Client: The target is a DUF1934 domain-containing protein from Mycoplasma, or possibly one domain of it: MSKKITFVSNINHNGDTQEISFEAAVEITTYEGFTVYEFKEPNMNVMNRIEIAPEYANIFAGPSTINLELNKTIAIQYETPQGILLLDSYLEEMDCTDENNVKFQYTLSQQDQIVGRYNITLKIEG

My starting minibinder is: NEREERRRLREELLEAYFELREVAEEAGNEEAAFPLANAALAFLAAGPGGNEEVDKFMRKLLKRMRKMIKKFKKEIEQ

The predicted pose of the binder on its target:
């Protein structure tokens, strides 16, 4: 019943790489063909929902939403306390054959300039 | 505590991002600000989480952004 997610994000911006990682208790469900991972991020205390499918991903972190479609540029509105940021997302790779070891890679761009490339790993134990 | 400090750091980084974009546009030199502003946006948009290494990078980034904001404000005053 109680499972743990290890979330790792490797962020690349202009050759600079940084890593964000944490562990949290996770609830895993199925919704409309997605595997859904819900957890509370322990450092910022923000509720997260990540929806994963072979050609799609949706990332909800508090008020922020990133919609991803494999090999397709998607216009998204990223909400912040200071206003809405208009970004383009592009899902480059998705490996969700094992729902306990999901890996995907995407970019975010603004005005046709890549803002960052993100490599995400979701590992489930328990 | 560390959680509150991380939240405030991200709030300050977001405030600096918007201010840098604004003053760079007013100074007529948005291209000079793009690398730094885009780096800040990349970390703000990456979603949840953090650790000491990320916090150190964000603090360095915030410092550089504030320095550039100050430079642009002086240019505007001319």
């Amino acid at each position: 019943m109680s499972k743990k997610i290890t979330f790792v994000s490797n962020i690349n911006h202009n050759g600079d790489t940084q890593e964000i990682s944490f562990e949290a208790a996770v609830e895993i469900t199925t919704y409309e063909g997605f595997t859904v991972y819900e957890f509370k991020e322990p450092n910022m205390n923000v509720m997260n929902r990540i929806e994963i499918a072979p050609e799609y991903a949706n990332i909800f972190a508090g008020p922020s939403t990133i919609n991803l479609e494999l090999n397709k540029t998607i216009a998204i509105q990223y909400e912040t306390p200071q206003g809405i940021l208009l970004l383009d997302s592009y899902l480059e790779e998705m490996d969700c054959t094992d729902e306990n070891n999901v890996k995907f890679q995407y970019t975010l761009s603004q005005q046709d300039q890549i803002v960052g490339r993100y490599n995400i790993t979701l590992k489930i134990e328990g | 505590n560390e959680r509150e400090e991380r939240r405030r750091l991200r709030e300050e980084l977001l405030e600096a991002y918007f201010e840098l974009r604004e003053v760079a546009e007013e100074a007529g030199n948005e291209e000079a600000a793009f690398p730094l502003a885009n780096a800040a946006l990349a970390f703000l948009a990456a979603g949840p989480g953090g650790n000491e290494e990320v916090d150190k990078f964000m603090r360095k980034l915030l410092k550089r952004m504030r320095k550039m904001i100050k430079k642009f404000k002086k240019e505007i005053e001319q």

Where does it sit?

Consultant: Mostly against the target's strands. Binder helix 1 meets target loop residues M44, T80 and Q82 and strand residue L85, while helix 2 lies against target I11, H13, Y78, V115 and Y118. The following loop reaches target F22 and N48, and helix 3 touches target Q18 and I20. These structures and binding effects may be plausible, but all are computed, not measured.

Client: With that as the incumbent, what does F18H in binder helix 1 do?

Consultant: Predicted affinity is lower. F18 rests against target Q82 and L85, whereas the histidine design has no reliable pose. A smaller, more polar ring probably suits the leucine less well.

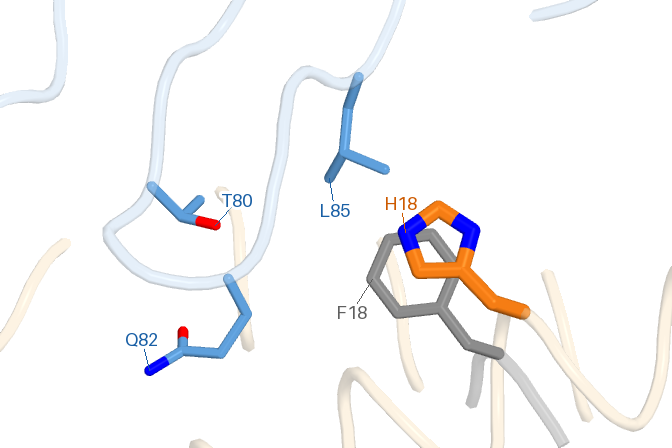
F18H beside target T80, Q82 and L85, with the old side chain gray, the new one orange and target residues blue. Dashes in these pictures mark polar contacts in a single prediction; the text goes by what most predictions agree on, which may be fewer bonds.

Client: What about A42G/F57L, in helices 2 and 3?

Consultant: Predicted affinity is about the same, so the incumbent stays. Glycine loses alanine's packing against target H13 and V115 but keeps the backbone hydrogen bond to target Y118. Leucine touches target Q18, as phenylalanine does. Neither original side chain looks essential, though the effects could offset each other.

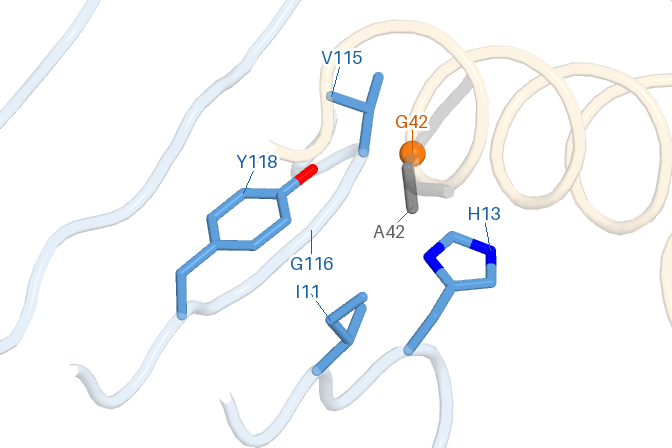
A42G with target I11, H13, V115, G116 and Y118.

Client: And A42E?

Consultant: It is predicted to impair binding severely, and the binder cannot be placed with confidence. Alanine's methyl nestles against target H13 and V115, so glutamate would presumably force both bulk and charge into a tight spot.

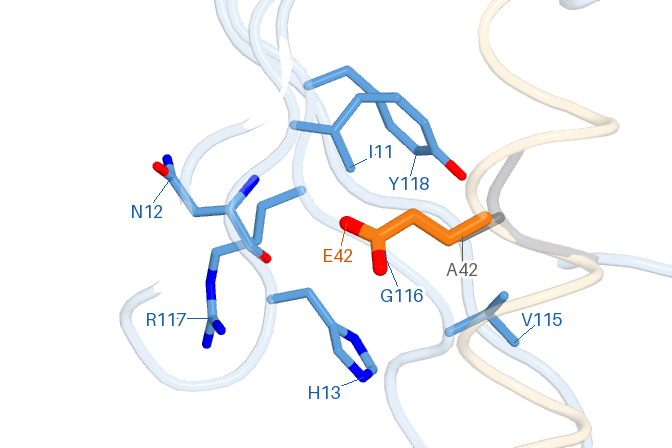
A42E with target I11, H13, V115, Y118 and their neighbors.

Client: How does A42L fare?

Consultant: Predicted affinity is lower, again without a trustworthy pose. Leucine is uncharged, which suggests that size itself matters beside target H13 and V115. A larger side chain may keep the backbone from reaching target Y118.

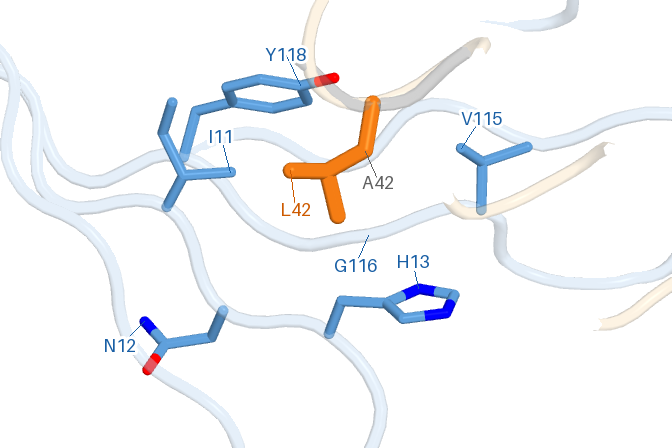
A42L among target I11, N12, H13, V115, G116 and Y118.

Client: What happens with F18W?

Consultant: This is predicted to improve binding and becomes the incumbent. Tryptophan keeps the contacts with target Q82 and L85, extends to G83 and hydrogen-bonds to T80, although binder R21 loses its hydrogen bond to target Q110. Given the histidine result, this patch seems to favor a broad, largely nonpolar ring, with the indole NH as a likely bonus.

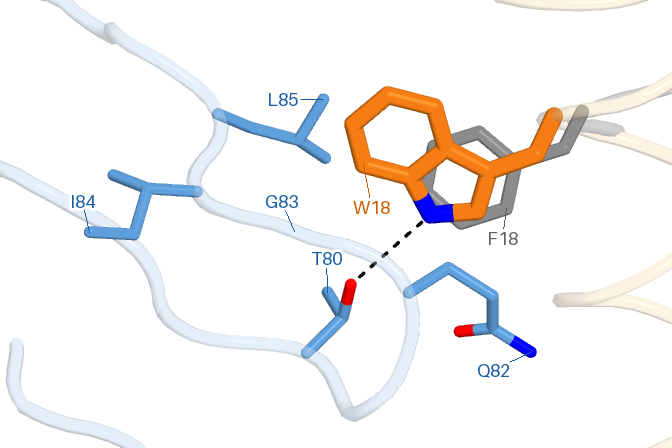
F18W with target T80, Q82, G83, I84 and L85.

Client: How about R6F/P48A, in helix 1 and the loop after helix 2?

Consultant: The pair is predicted to impair binding. Binder position 6 shifts from target M44 to N43. P48, which in this incumbent lies against target V46 and A61, gives way to an alanine touching target I20. Binder L41 also loses target L85. The binder may be reseating, but I cannot separate the mutations' effects.

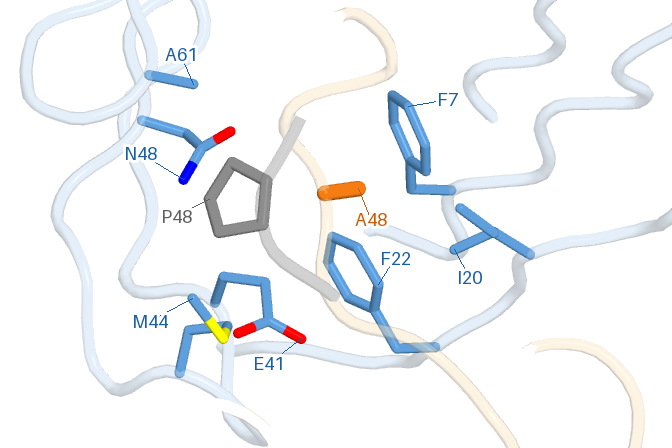
P48A with target F7, I20, F22, E41, M44, N48 and A61.

Client: And R10F, in helix 1?

Consultant: Predicted affinity is lower. The arginine only grazes target M44, and phenylalanine finds no lasting partner. Farther away, binder L41 and A45 lose contact with target L85 and Y78, respectively. The local contacts do not explain that.

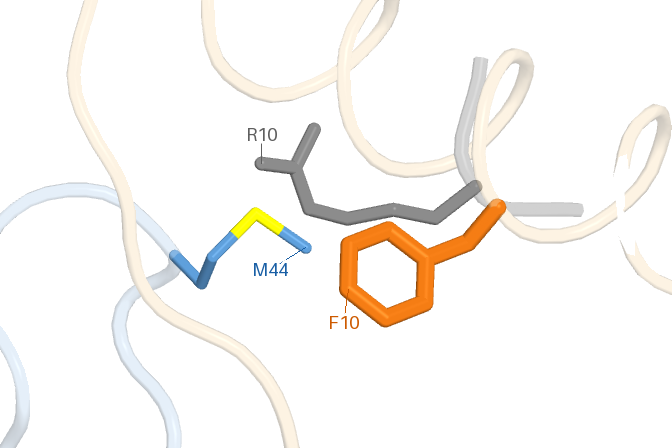
R10F and target M44.

Client: What does R3I do, near the start of that helix?

Consultant: Predicted affinity is higher, making this the incumbent. Arginine hydrogen-bonds to the backbone of target P42 and N43 and touches M44 and N45; isoleucine keeps just the M44 contact. Binder R6 now bonds to the target N43 backbone, while binder P35 loses its backbone bond to target H13. Plausibly, isoleucine suits the nonpolar methionine while R6 takes over the polar role.

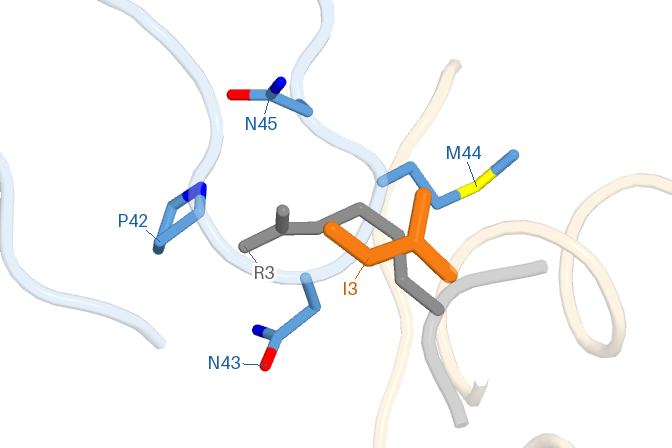
R3I with target P42, N43, M44 and N45.

Client: What about F34R/A39K, both in helix 2?

Consultant: Together they are predicted to improve binding, and both are carried forward. Where F34 only brushes target Q113, arginine lies against it and hydrogen-bonds to target Q111. Lysine keeps alanine's packing on target H13, loses the backbone bond to it and forms a salt bridge with target D16. Long, positive side chains seem to suit these polar partners, though either mutation could account for the gain.

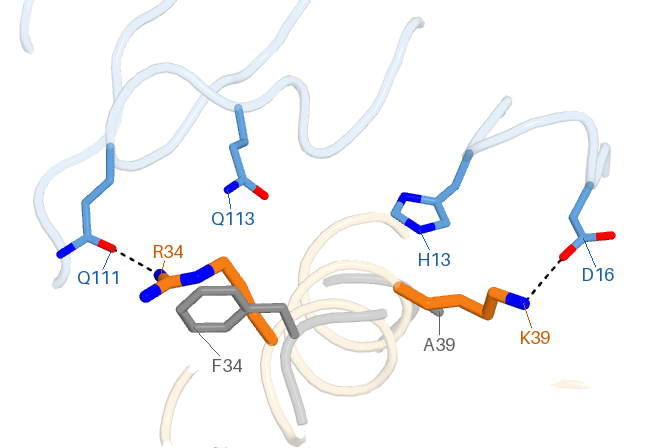
F34R/A39K with target H13, D16, Q111 and Q113.

Client: And R6A?

Consultant: That is predicted to impair binding. Arginine lies along target N43 and M44 and bonds to the N43 backbone, while alanine scarcely reaches either. Binder G50 also loses its backbone bond to target N43, and binder L14 loses target Q82. Arginine's reach and hydrogen-bond donors probably help secure the N43 loop.

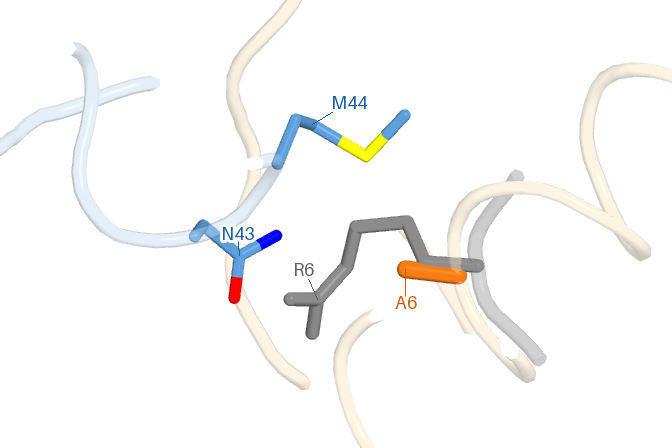
R6A with target N43 and M44.

Client: What comes of E15D, in helix 1?

Consultant: Predicted affinity is essentially unchanged, and E15 stays. Glutamate hardly meets target Q82, whereas aspartate hydrogen-bonds to it. Such a bond may merely replace one with water.

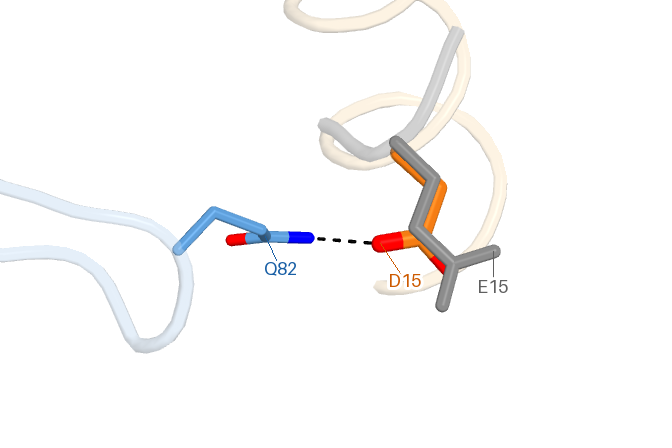
E15D and target Q82.

Client: How does N38L/G50A do, in helix 2 and the following loop?

Consultant: Predicted affinity is higher, so this becomes the incumbent. Leucine replaces asparagine's hydrogen bond to target Q113 with packing. Alanine keeps glycine's backbone bond to target N43 and adds contact with target M44. Binder V54 and F57 gain target Q18 and D16, respectively, while binder R7 and L14 lose packing on target M44 and Q82. Extra nonpolar contact may help, but neither mutation can take sole credit.

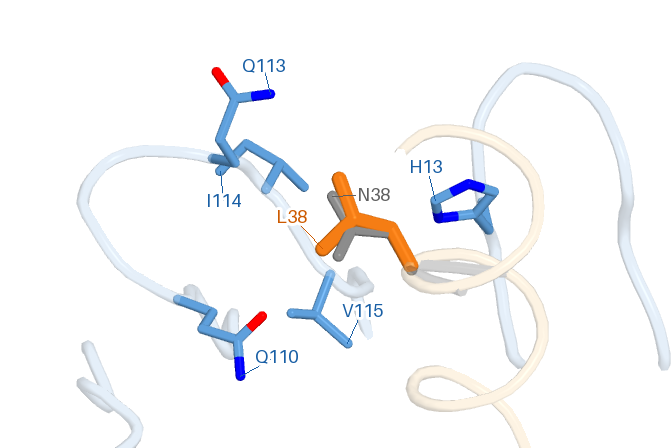
N38L with target H13, Q110, Q113, I114 and V115.

Client: What about P48K?

Consultant: It is predicted to impair binding. Proline now sits among target F7, F22, N48, I59 and A61. Lysine hydrogen-bonds to target N48 and reaches I20 but loses I59 and A61. Binder A46, A50 and V54 also shed contacts, although binder L14 regains target Q82. This mostly nonpolar pocket probably prefers a compact, uncharged ring, which may also stiffen the binder's loop.

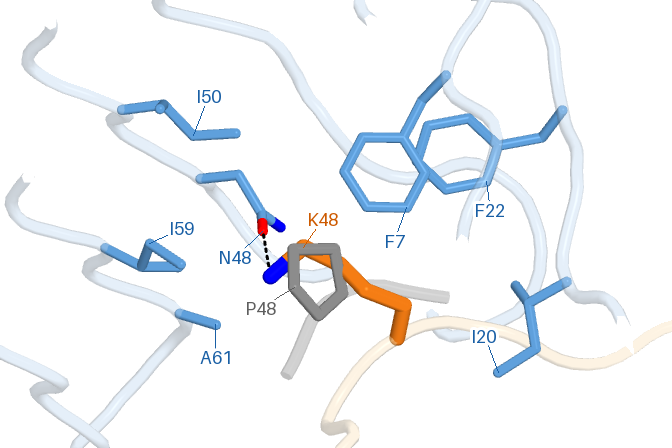
P48K with target F7, I20, F22, N48, I50, I59 and A61.

Client: And R7H, in helix 1?

Consultant: Predicted affinity holds about level, so R7 stays. Both residues hydrogen-bond to the backbone of target M44. Histidine also presses against that methionine, while binder F57 loses target D16. Either side chain appears able to do the job.

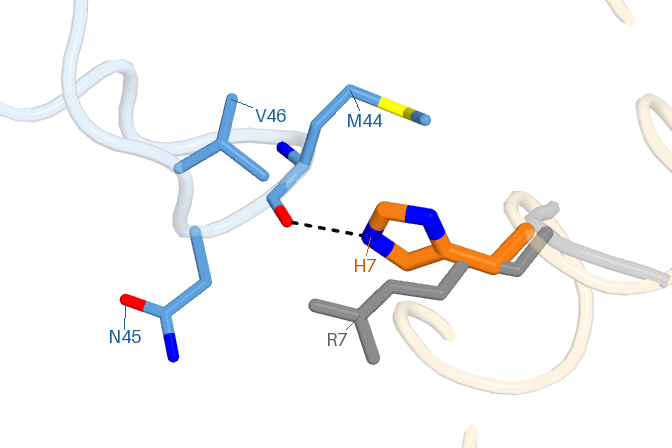
R7H with target M44, N45 and V46.

Client: What does I3T/P48T do?

Consultant: For this pair, predicted affinity is lower. Binder T3 keeps target M44 but loses isoleucine's contact with N45. Binder T48 keeps target F7 and F22 and hydrogen-bonds to N48, but no longer reaches I59 or A61. Contacts also shift along helix 1, and some fall away on helix 3. Reduced nonpolar packing is a plausible cause, at either position or both.

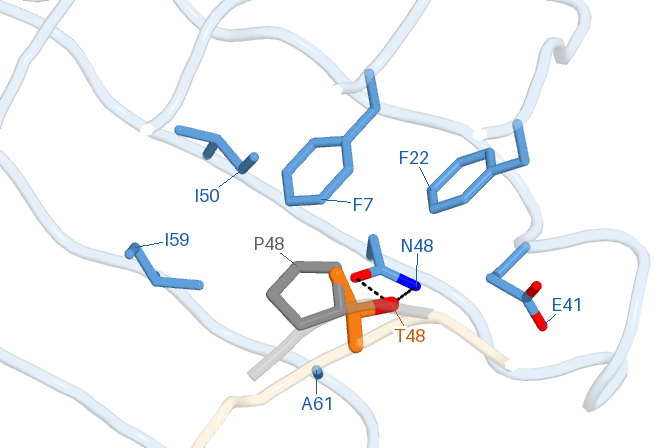
P48T with target F7, F22, E41, N48, I50, I59 and A61.

Client: And L14F/L44A, in helices 1 and 2?

Consultant: Predicted affinity is far lower, and no dependable pose emerges. In the incumbent, L14 touches target T80 and the L44 backbone hydrogen-bonds to target Y78. Phenylalanine might crowd the interface, or alanine might weaken the binder's own packing; the pair cannot tell us which.

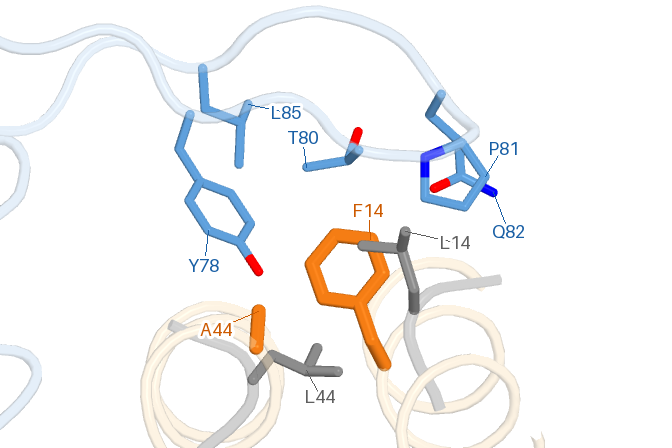
L14F/L44A with target Y78, T80, P81, Q82 and L85.

Client: Which design is best overall?

Consultant: The one carrying R3I/F18W/F34R/N38L/A39K/G50A. Its predicted affinity is far higher than the starting design's, and its interface is modelled with confidence. Its sequence is: NEIEERRRLREELLEAYWELREVAEEAGNEEAARPLALKALAFLAAGPGANEEVDKFMRKLLKRMRKMIKKFKKEIEQ

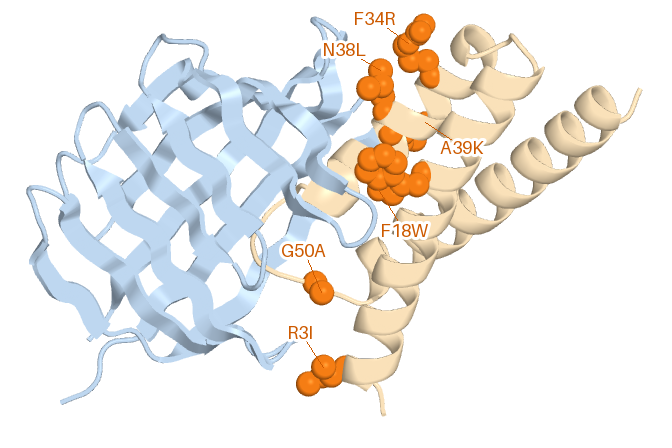
The final complex, with the target pale blue, the binder pale orange and side chains that differ from the start as orange spheres.

Client: So what does this target want from a binder?

Consultant: On binder helix 1, the predictions favor tryptophan at 18 against target T80, Q82, G83 and L85, and isoleucine at 3 beside target M44. They also favor arginine at 6, to reach the target N43 backbone, and a hydrogen-bond donor at 7.

On helix 2, they favor a very small residue at 42, whose backbone bonds to target Y118. R34 with K39 suits target Q111 and D16, and L38 with A50 suits target Q113 and M44, though each is supported only as a pair. In the loop, proline at 48 is preferred for the pocket formed by target F7, F22, I59 and A61.

They disfavor bulk or charge at binder position 42, histidine at 18, lysine at 48, alanine at 6, phenylalanine at 10 and the L14F/L44A combination. A new hydrogen bond alone does not ensure higher predicted affinity, especially if it costs nonpolar packing.